The target is a BrnT family toxin with this sequence: MTAIEWDSRAAAHMWRRHGVTQTEAEEAIDDPEALLLTPDPASRSGKSDRYIGWSSTRAEVLVVIVVRHEGLLYGGNAWPANESHRKLYEGSRHDER

The starting minibinder has this sequence: MSVEIIVSDDGKEVFRITAYPGPNGEGIRVEIEQIDPDKDLSFEELLRLAKLARELLKKELSQ

The two are predicted to dock like this:
């Protein structure tokens, strides 16, 4: 299990905007087959990473943004993967689903 | 154990793709790291390299 800290404001925004819970995002981060993009391509600071992983609760692939700060990891956002991210995840895994 | 694929352009490292066992030794994770922010690879190239890194790790683990 990866130790991720969540600011309550980030978690609330993620839920309100995307309907994704902290638990669901953490499932994707903990996916043993998760794909990591470092840094997150959208990161202005270069201090965030993008996880692409499976959430069993949602039964779908999520994108999760994790911020690296002073040796700790903070959850920033999550949303359902688009087709491109899904294909990248599935293709890199040789997925049987 | 891990496998790295280093992509170079004009002698400079531009991407590093790493495959390694997932948490608790389960599955295989792939990490795609962009080293040179000014160089991009196409989606198809990244997909091919991720698959290759995973396959190479599987081979290493089988030996």
């Amino acid at each position: 299990m990866t130790a991720i800290e969540w600011d309550s404001r980030a978690a609330a925004h993620m839920w309100r905007r995307h309907g994704v819970t902290q638990t669901e995002a953490e499932e994707a981060i903990d996916d043993p087959e998760a794909l990591l993009l470092t840094p997150d391509p959208a990161s202005r600071s270069g201090k965030s990473d993008r996880y692409i992983g499976w959430s069993s609760t949602r039964a779908e692939v999520l994108v999760v943004i994790v911020v690296r700060h002073e040796g700790l990891l903070y959850g920033g956002n999550a949303w359902p993967a688009n087709e491109s991210h899904r294909k990248l995840y599935e293709g890199s895994r040789h997925d049987e689903r | 154990m891990s496998v790295e694929i280093i992509v170079s352009d004009d002698g400079k490292e531009v991407f590093r793709i790493t495959a390694y066992p997932g948490p608790n030794g389960e599955g295989i994770r792939v990490e795609i790291e962009q080293i040179d922010p000014d160089k991009d690879l196409s989606f198809e190239e990244l997909l091919r390299l991720a698959k290759l890194a995973r396959e190479l790790l599987k081979k290493e683990l089988s030996q």

All structures and effects on binding here are computed, not measured, and reflect how a prediction model rates each interface.

What does I28W+R29G do to the starting binder? On its third strand, Ile28 makes a backbone hydrogen bond to target Glu33, while Arg29 hydrogen-bonds to the backbone of target Ile29 and Asp31 and lies against Pro32, Glu33 and Ala34.

Predicted binding is greatly reduced, and the binder cannot be placed reliably. Glycine has no side chain to replace arginine's bonds, though the bulky tryptophan may also interfere.

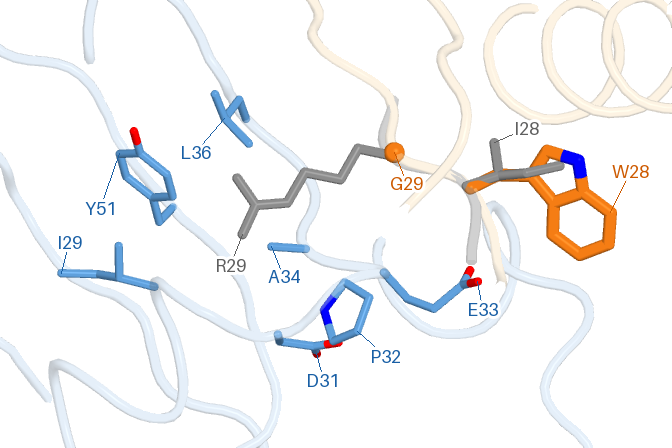
I28W+R29G is laid onto the earlier pose near target Asp31 to Ala34, with old side chains gray, new ones orange and target residues blue. The close-ups each come from a single predicted structure, whose polar contacts are dashed; the text goes by what most predictions agree on, which may be fewer bonds.

How does the starting design fare with R29S+L46M? This replaces the same arginine along with helix residue Leu46, which only grazes target Leu88.

It is far inferior by the score, again without a dependable pose. Serine can form hydrogen bonds, but is probably too short to reach the target loop.

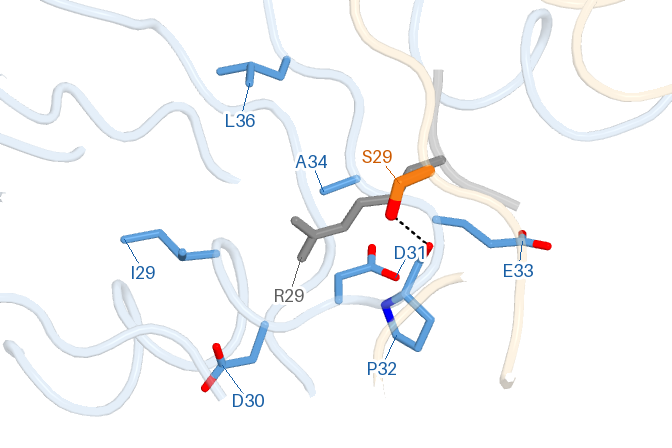
R29S is shown beside target Ile29 to Ala34.

Does E55K+K58R matter, given that neither Glu55 nor Lys58 on the binder's helix keeps steady contact with the target?

Predicted binding is improved, making this the best design so far. Lys55 has no steady partner, Arg58 brushes target Arg93, and binder Arg54 loses its bond to that residue's backbone. Added positive charge may suit the target's acidic tail, although the contacts show no clear gain.

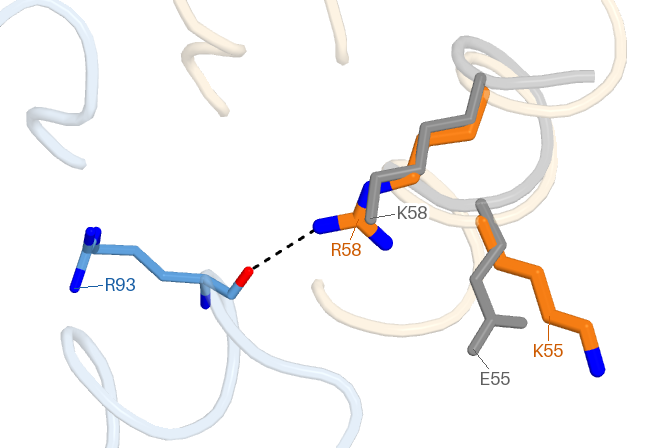
E55K+K58R is shown with target Arg93.

What follows from adding E31D+L47V? Binder Glu31 rests on target Leu36 and Thr38 and hydrogen-bonds to the latter, while binder Leu47 meets target Leu88 and Gly91.

The pair is expected to hurt badly. Binder Asp31 keeps the hydrogen bond but stops packing against Thr38, Val47 keeps both partners, and binder Ala50 gains target Ser92. Shorter side chains may fit more loosely, but these small changes hardly explain so large a drop.

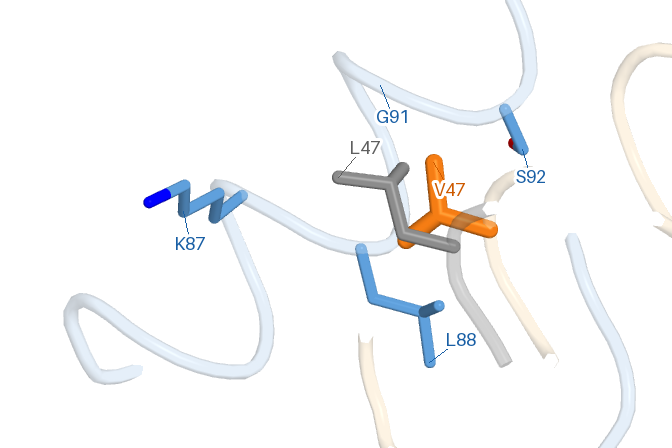
L47V is shown among target Lys87, Leu88, Gly91 and Ser92.

What if K55E+R58E makes both helix positions acidic? In the best design so far, Lys55 has no steady contact and Arg58 just reaches target Arg93.

The design is inferior by the score, even though Glu58 hydrogen-bonds to target His94 and packs against it. Repulsion from the target's Asp95 and Glu96 may outweigh the new contacts.

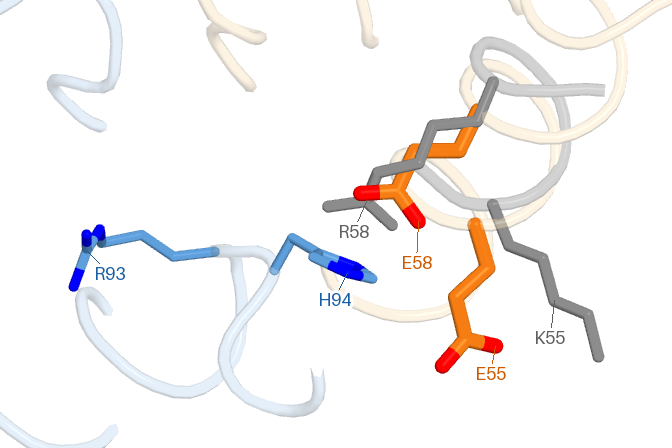
K55E+R58E is shown near target Arg93 and His94.

Where does R29T+F43L leave the interface? Binder Arg29 bonds to the backbone of target Ile29 and Asp31, and binder Phe43 sits against Ser84, Lys87 and Leu88 of the target's helix.

Predicted binding is sharply reduced, and no trustworthy pose emerges. Threonine lacks arginine's reach and leucine lacks the broad aromatic face, so both strand and helix may lose their hold.

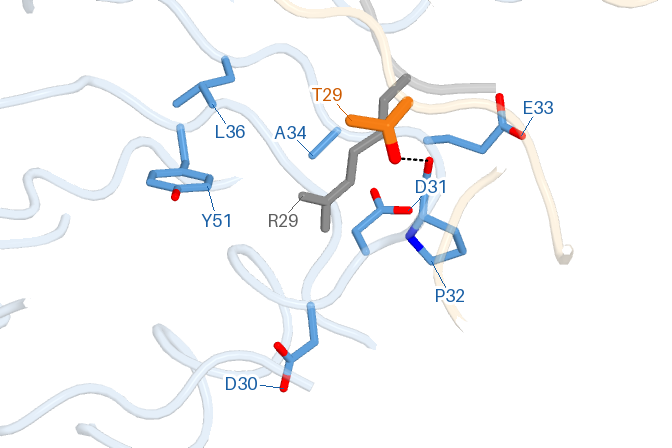
R29T is shown with target Asp30 to Ala34.

How about F43H+R54D? Besides Phe43 and its helix contacts, this replaces binder Arg54, which forms a salt bridge with target Glu33, bonds to the backbone of Ser92 and leans on Ser92 and Arg93.

These swaps are expected to hurt severely, leaving the binder's position uncertain. Aspartate would probably repel target Glu33, and the more polar histidine may suit Leu88 poorly.

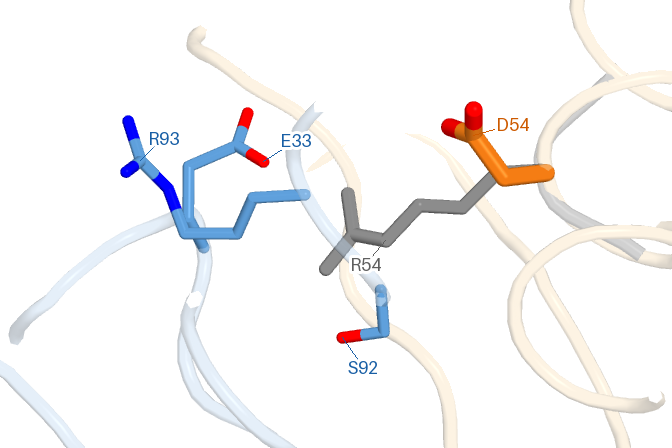
R54D is laid onto the earlier pose beside target Glu33, Ser92 and Arg93.

What comes of L46M+K51R on the binder's helix? Leu46 skims target Leu88, while Lys51 lies against target Gly91 and forms a salt bridge with Glu96.

The result is superior by the score and becomes the best design so far. Met46 packs against Leu88, Arg51 hydrogen-bonds to the Gly91 backbone and contacts Gly91 and Ser92, and binder Val30 gains a backbone bond with target Ala34. Longer side chains plausibly close gaps between the helices. This also suggests that R29S caused the earlier loss with R29S+L46M.

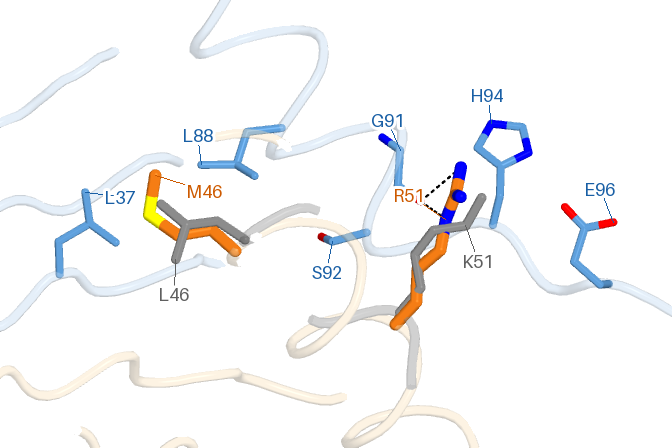
L46M+K51R is shown with target Leu88, Gly91, Ser92 and Glu96.

How does this design respond to G27D+I28R? Gly27, in a binder loop, lightly touches target Pro32 and Glu33, and binder Ile28 has its backbone bond to that glutamate.

Predicted binding is greatly reduced. Asp27 presses against both target residues, bringing two negative charges together, while Arg28 only grazes them. Binder Arg54 also loses its salt bridge to target Glu33. Disruption around that glutamate probably outweighs the contacts gained elsewhere.

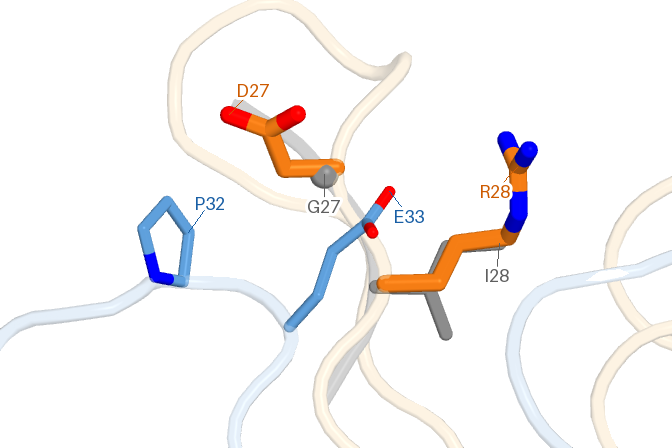
G27D+I28R is shown beside target Pro32 and Glu33.

What is the effect of A50L+R51G? Binder Ala50 scarcely meets target Ser92, whereas binder Arg51 bonds to the Gly91 backbone and rests on Gly91 and Ser92.

The combination is expected to hurt. Leu50 reaches target Leu35 and Ser92, but Gly51 keeps only faint contacts. Losing arginine's hydrogen bond and placing a flexible glycine in a helix may cost more than leucine adds.

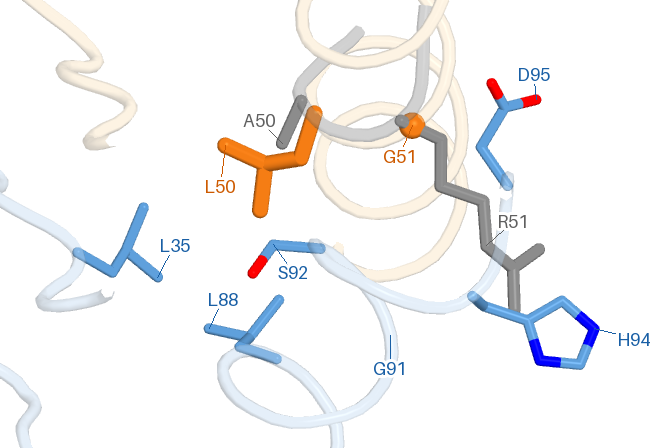
A50L+R51G is shown with target Leu35, Gly91 and Ser92.

What happens with G27L+R54N? Binder Gly27 is in light contact with target Pro32 and Glu33, and binder Arg54 pairs with that glutamate's charge and bonds to the backbone of Glu33 and Ser92.

This design is inferior by the score and adopts a different pose. Leu27 makes a backbone bond with target Pro32 and packs against Ala34, Leu36 and Tyr51, while Asn54 meets target Leu35 and bonds to the Leu88 backbone. These contacts apparently do not make up for arginine's.

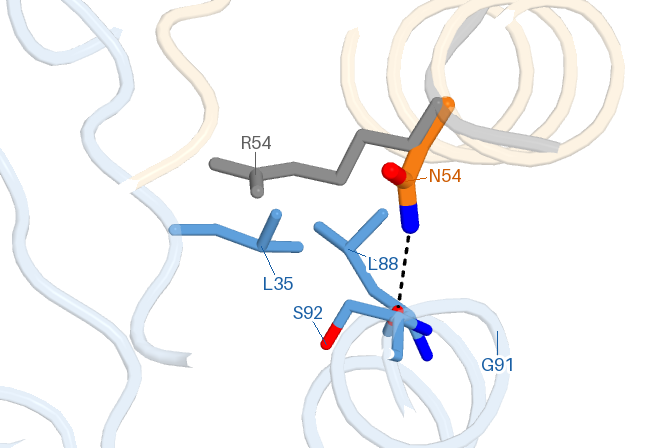
R54N is shown near target Leu35 and Leu88, with the old binder laid onto the new pose.

Which way does Y20K+A50R move the prediction? Tyr20, on the binder's second strand, brushes target Leu36, and binder Ala50 brushes target Ser92.

Predicted binding is reduced. Lys20 has no steady contact, while Arg50 hydrogen-bonds to target Ser92 and the backbone of Glu33, Leu88 and Tyr89. Binder Arg54 loses its bonds to the Glu33 and Ser92 backbone, suggesting that the two arginines compete for partners.

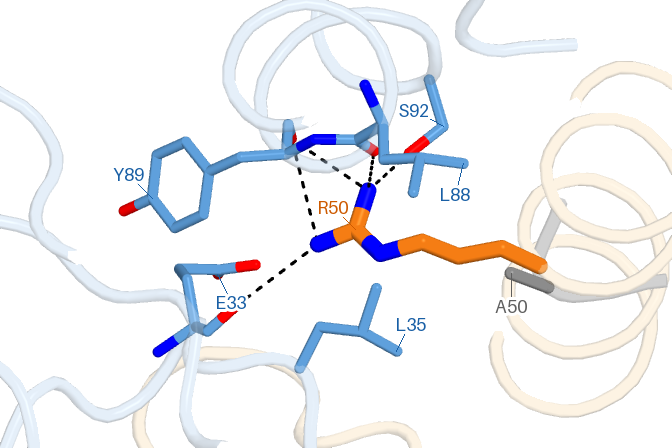
A50R is shown among target Glu33, Leu35, Leu88, Tyr89 and Ser92.

How does I28W+R58K compare with the best design so far? Binder Ile28 makes a backbone bond to target Glu33, and binder Arg58 skims target Arg93.

It is far inferior by the score. Lys58 gains a salt bridge with target Asp95, but Trp28 loses the Glu33 bond and binder Val30 loses its bond with target Ala34. Tryptophan is the likelier cause, since a large side chain here may disturb the strand pairing.

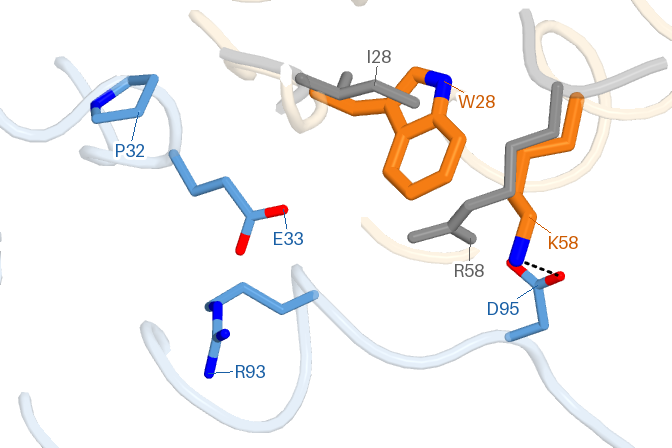
I28W+R58K is shown with target Pro32, Glu33, Arg93 and Asp95.

What about Y20V+E33Y? Binder Tyr20 makes marginal contact with target Leu36, as does the binder's own Glu33 with target Thr38.

Together they are expected to hurt greatly. Tyr33 lies against Thr38, Val20 has no steady partner, and the bond between binder Val30 and target Ala34 disappears. The binder's sheet may shift, though the contacts do not fully explain the loss.

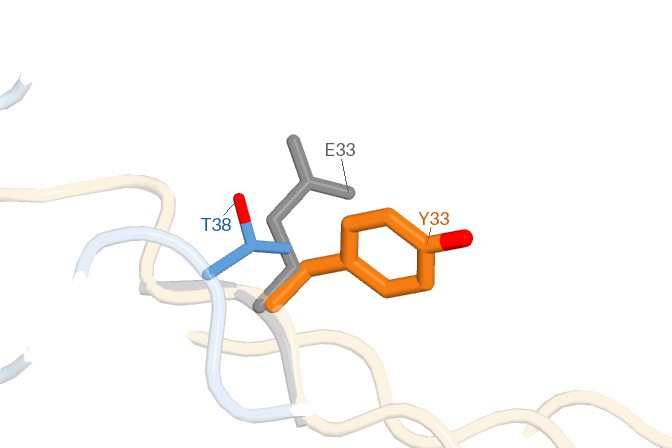
The binder's E33Y is shown beside target Thr38.

What does G27Y+V30I change? Binder Gly27 grazes target Pro32 and Glu33, while binder Val30 pairs its backbone with target Ala34 and Leu36 and rests against Leu35.

Predicted binding is sharply reduced, with no reliable placement. There may be no room for isoleucine's extra methyl group, or the loop may need glycine's flexibility; this design cannot separate the two.

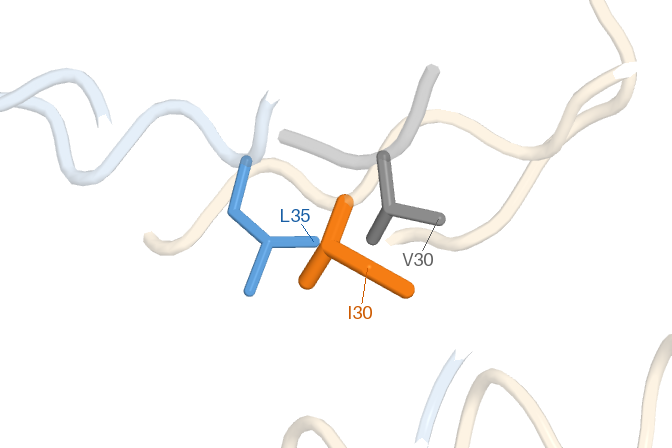
V30I is shown with target Leu35.

How does R29Q+R51K turn out? Binder Arg29 bonds to the backbone of target Ile29 and Asp31, and binder Arg51 to that of target Gly91.

By the score, it is far inferior. Gln29 merely brushes target Pro32 and Ala34, and Lys51 contacts Gly91 and Ser92 without the hydrogen bond. Neither seems to replace arginine's guanidinium group as a donor to backbone carbonyls.

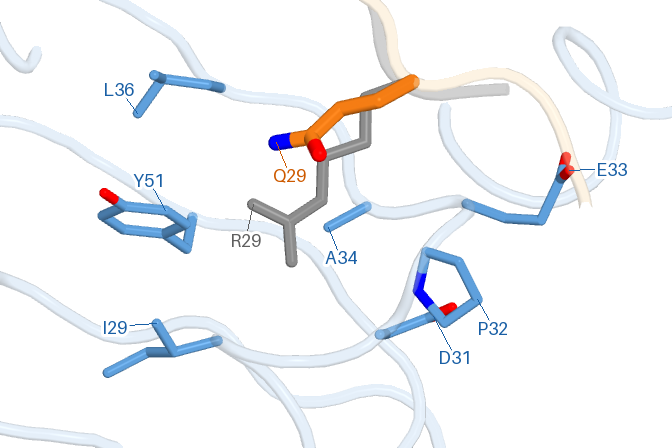
R29Q is shown near target Ile29, Asp31, Pro32 and Ala34.

What results from D9V+L47K? Asp9, on the binder's first strand, has no steady target contact, while binder Leu47 lies against target Leu88, Gly91 and Ser92.

Predicted binding is improved, and this becomes the best design so far. Val9 makes no steady contact and Lys47 keeps only Gly91, but binder Ile28 and Arg29 gain backbone bonds with target Pro32, and binder Phe43 trades target Lys87 for His85. A small shift may favor strand pairing, although neither swap can be credited alone.

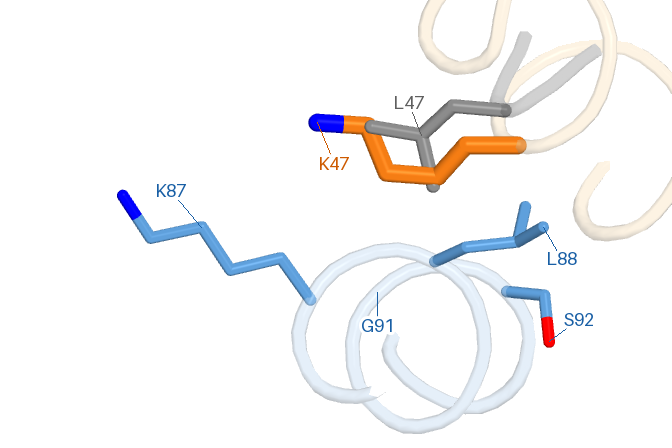
L47K is shown among target Lys87, Leu88, Gly91 and Ser92.

What does G22T+E26K do on top of that? In the binder's loop, Gly22 just touches target Pro32 and Glu26 rests against it.

The pair is expected to hurt. Both new residues contact Pro32, but binder Pro23 and Arg29 stop packing against it, and binder Glu31 loses its hydrogen bond to target Thr38. The loop probably rearranges at the expense of existing contacts.

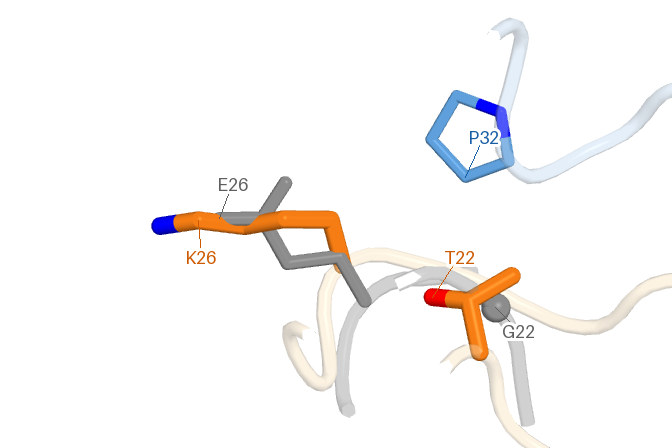
G22T+E26K is shown around target Pro32.

How does G22T+R29S fare? Binder Gly22 skims target Pro32, while binder Arg29 packs and pairs backbones with that proline and bonds to the backbone of target Ile29 and Asp31.

Predicted binding is greatly reduced, and no dependable pose remains. Since G22T kept a pose alongside E26K, losing arginine's reach is the likelier cause.

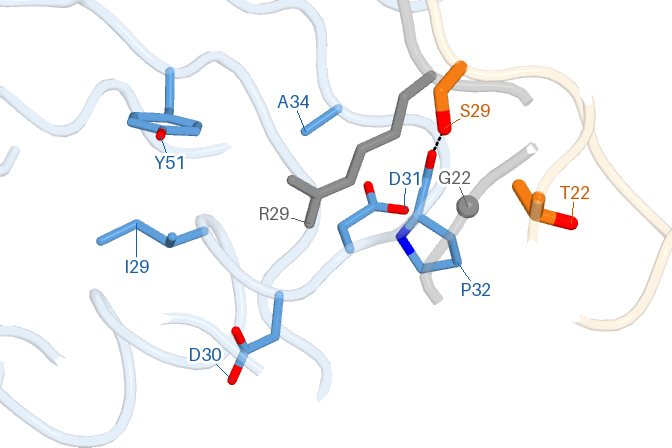
G22T+R29S is shown with target Ile29 to Pro32.

The best design overall carries D9V+L46M+L47K+K51R+E55K+K58R and is far superior to the start by the score, with a confidently predicted interface. Its sequence is: MSVEIIVSVDGKEVFRITAYPGPNGEGIRVEIEQIDPDKDLSFEEMKRLARLARKLLRKELSQ

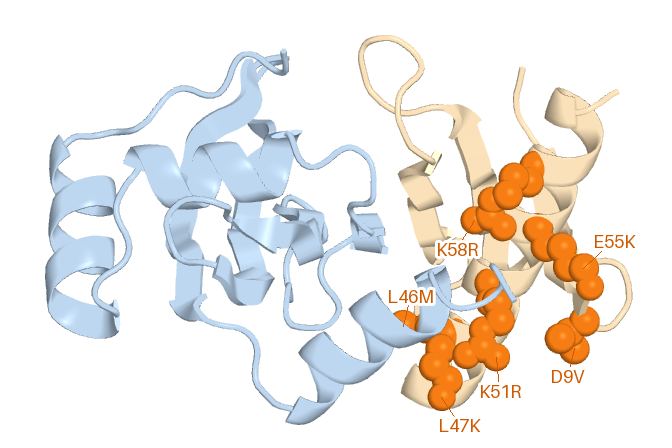
The whole complex shows the target in pale blue and the binder in pale orange, with side chains that differ from the start as orange spheres.

For this target, the predictions favor a binder strand, from Ile28 to Gln34, that pairs its backbone with target Pro32 to Thr38. Along it, binder Val30 and Ile32 supply hydrophobic side chains for target Leu35 and Leu37, and binder Glu31 bonds to target Thr38. Binder Arg29 appears especially important as a long donor to the target loop's backbone: every design replacing it is far inferior by the score, though each also carries another swap.

On the binder's helix, the predictions favor aromatic Phe43 and flexible, hydrophobic Met46 against target Leu88, followed by positive side chains: Arg51 against target Ser92, Arg54 paired with target Glu33, and Arg58 paired with target Asp95. They disfavor designs with acidic residues at binder positions 27, 54 or 58, larger residues at 28 or 50, or replacements for the loop glycines at 22 and 27. New side-chain contacts are generally not expected to help when they displace the strand pairing or the bonds made by binder Arg29 and Arg54.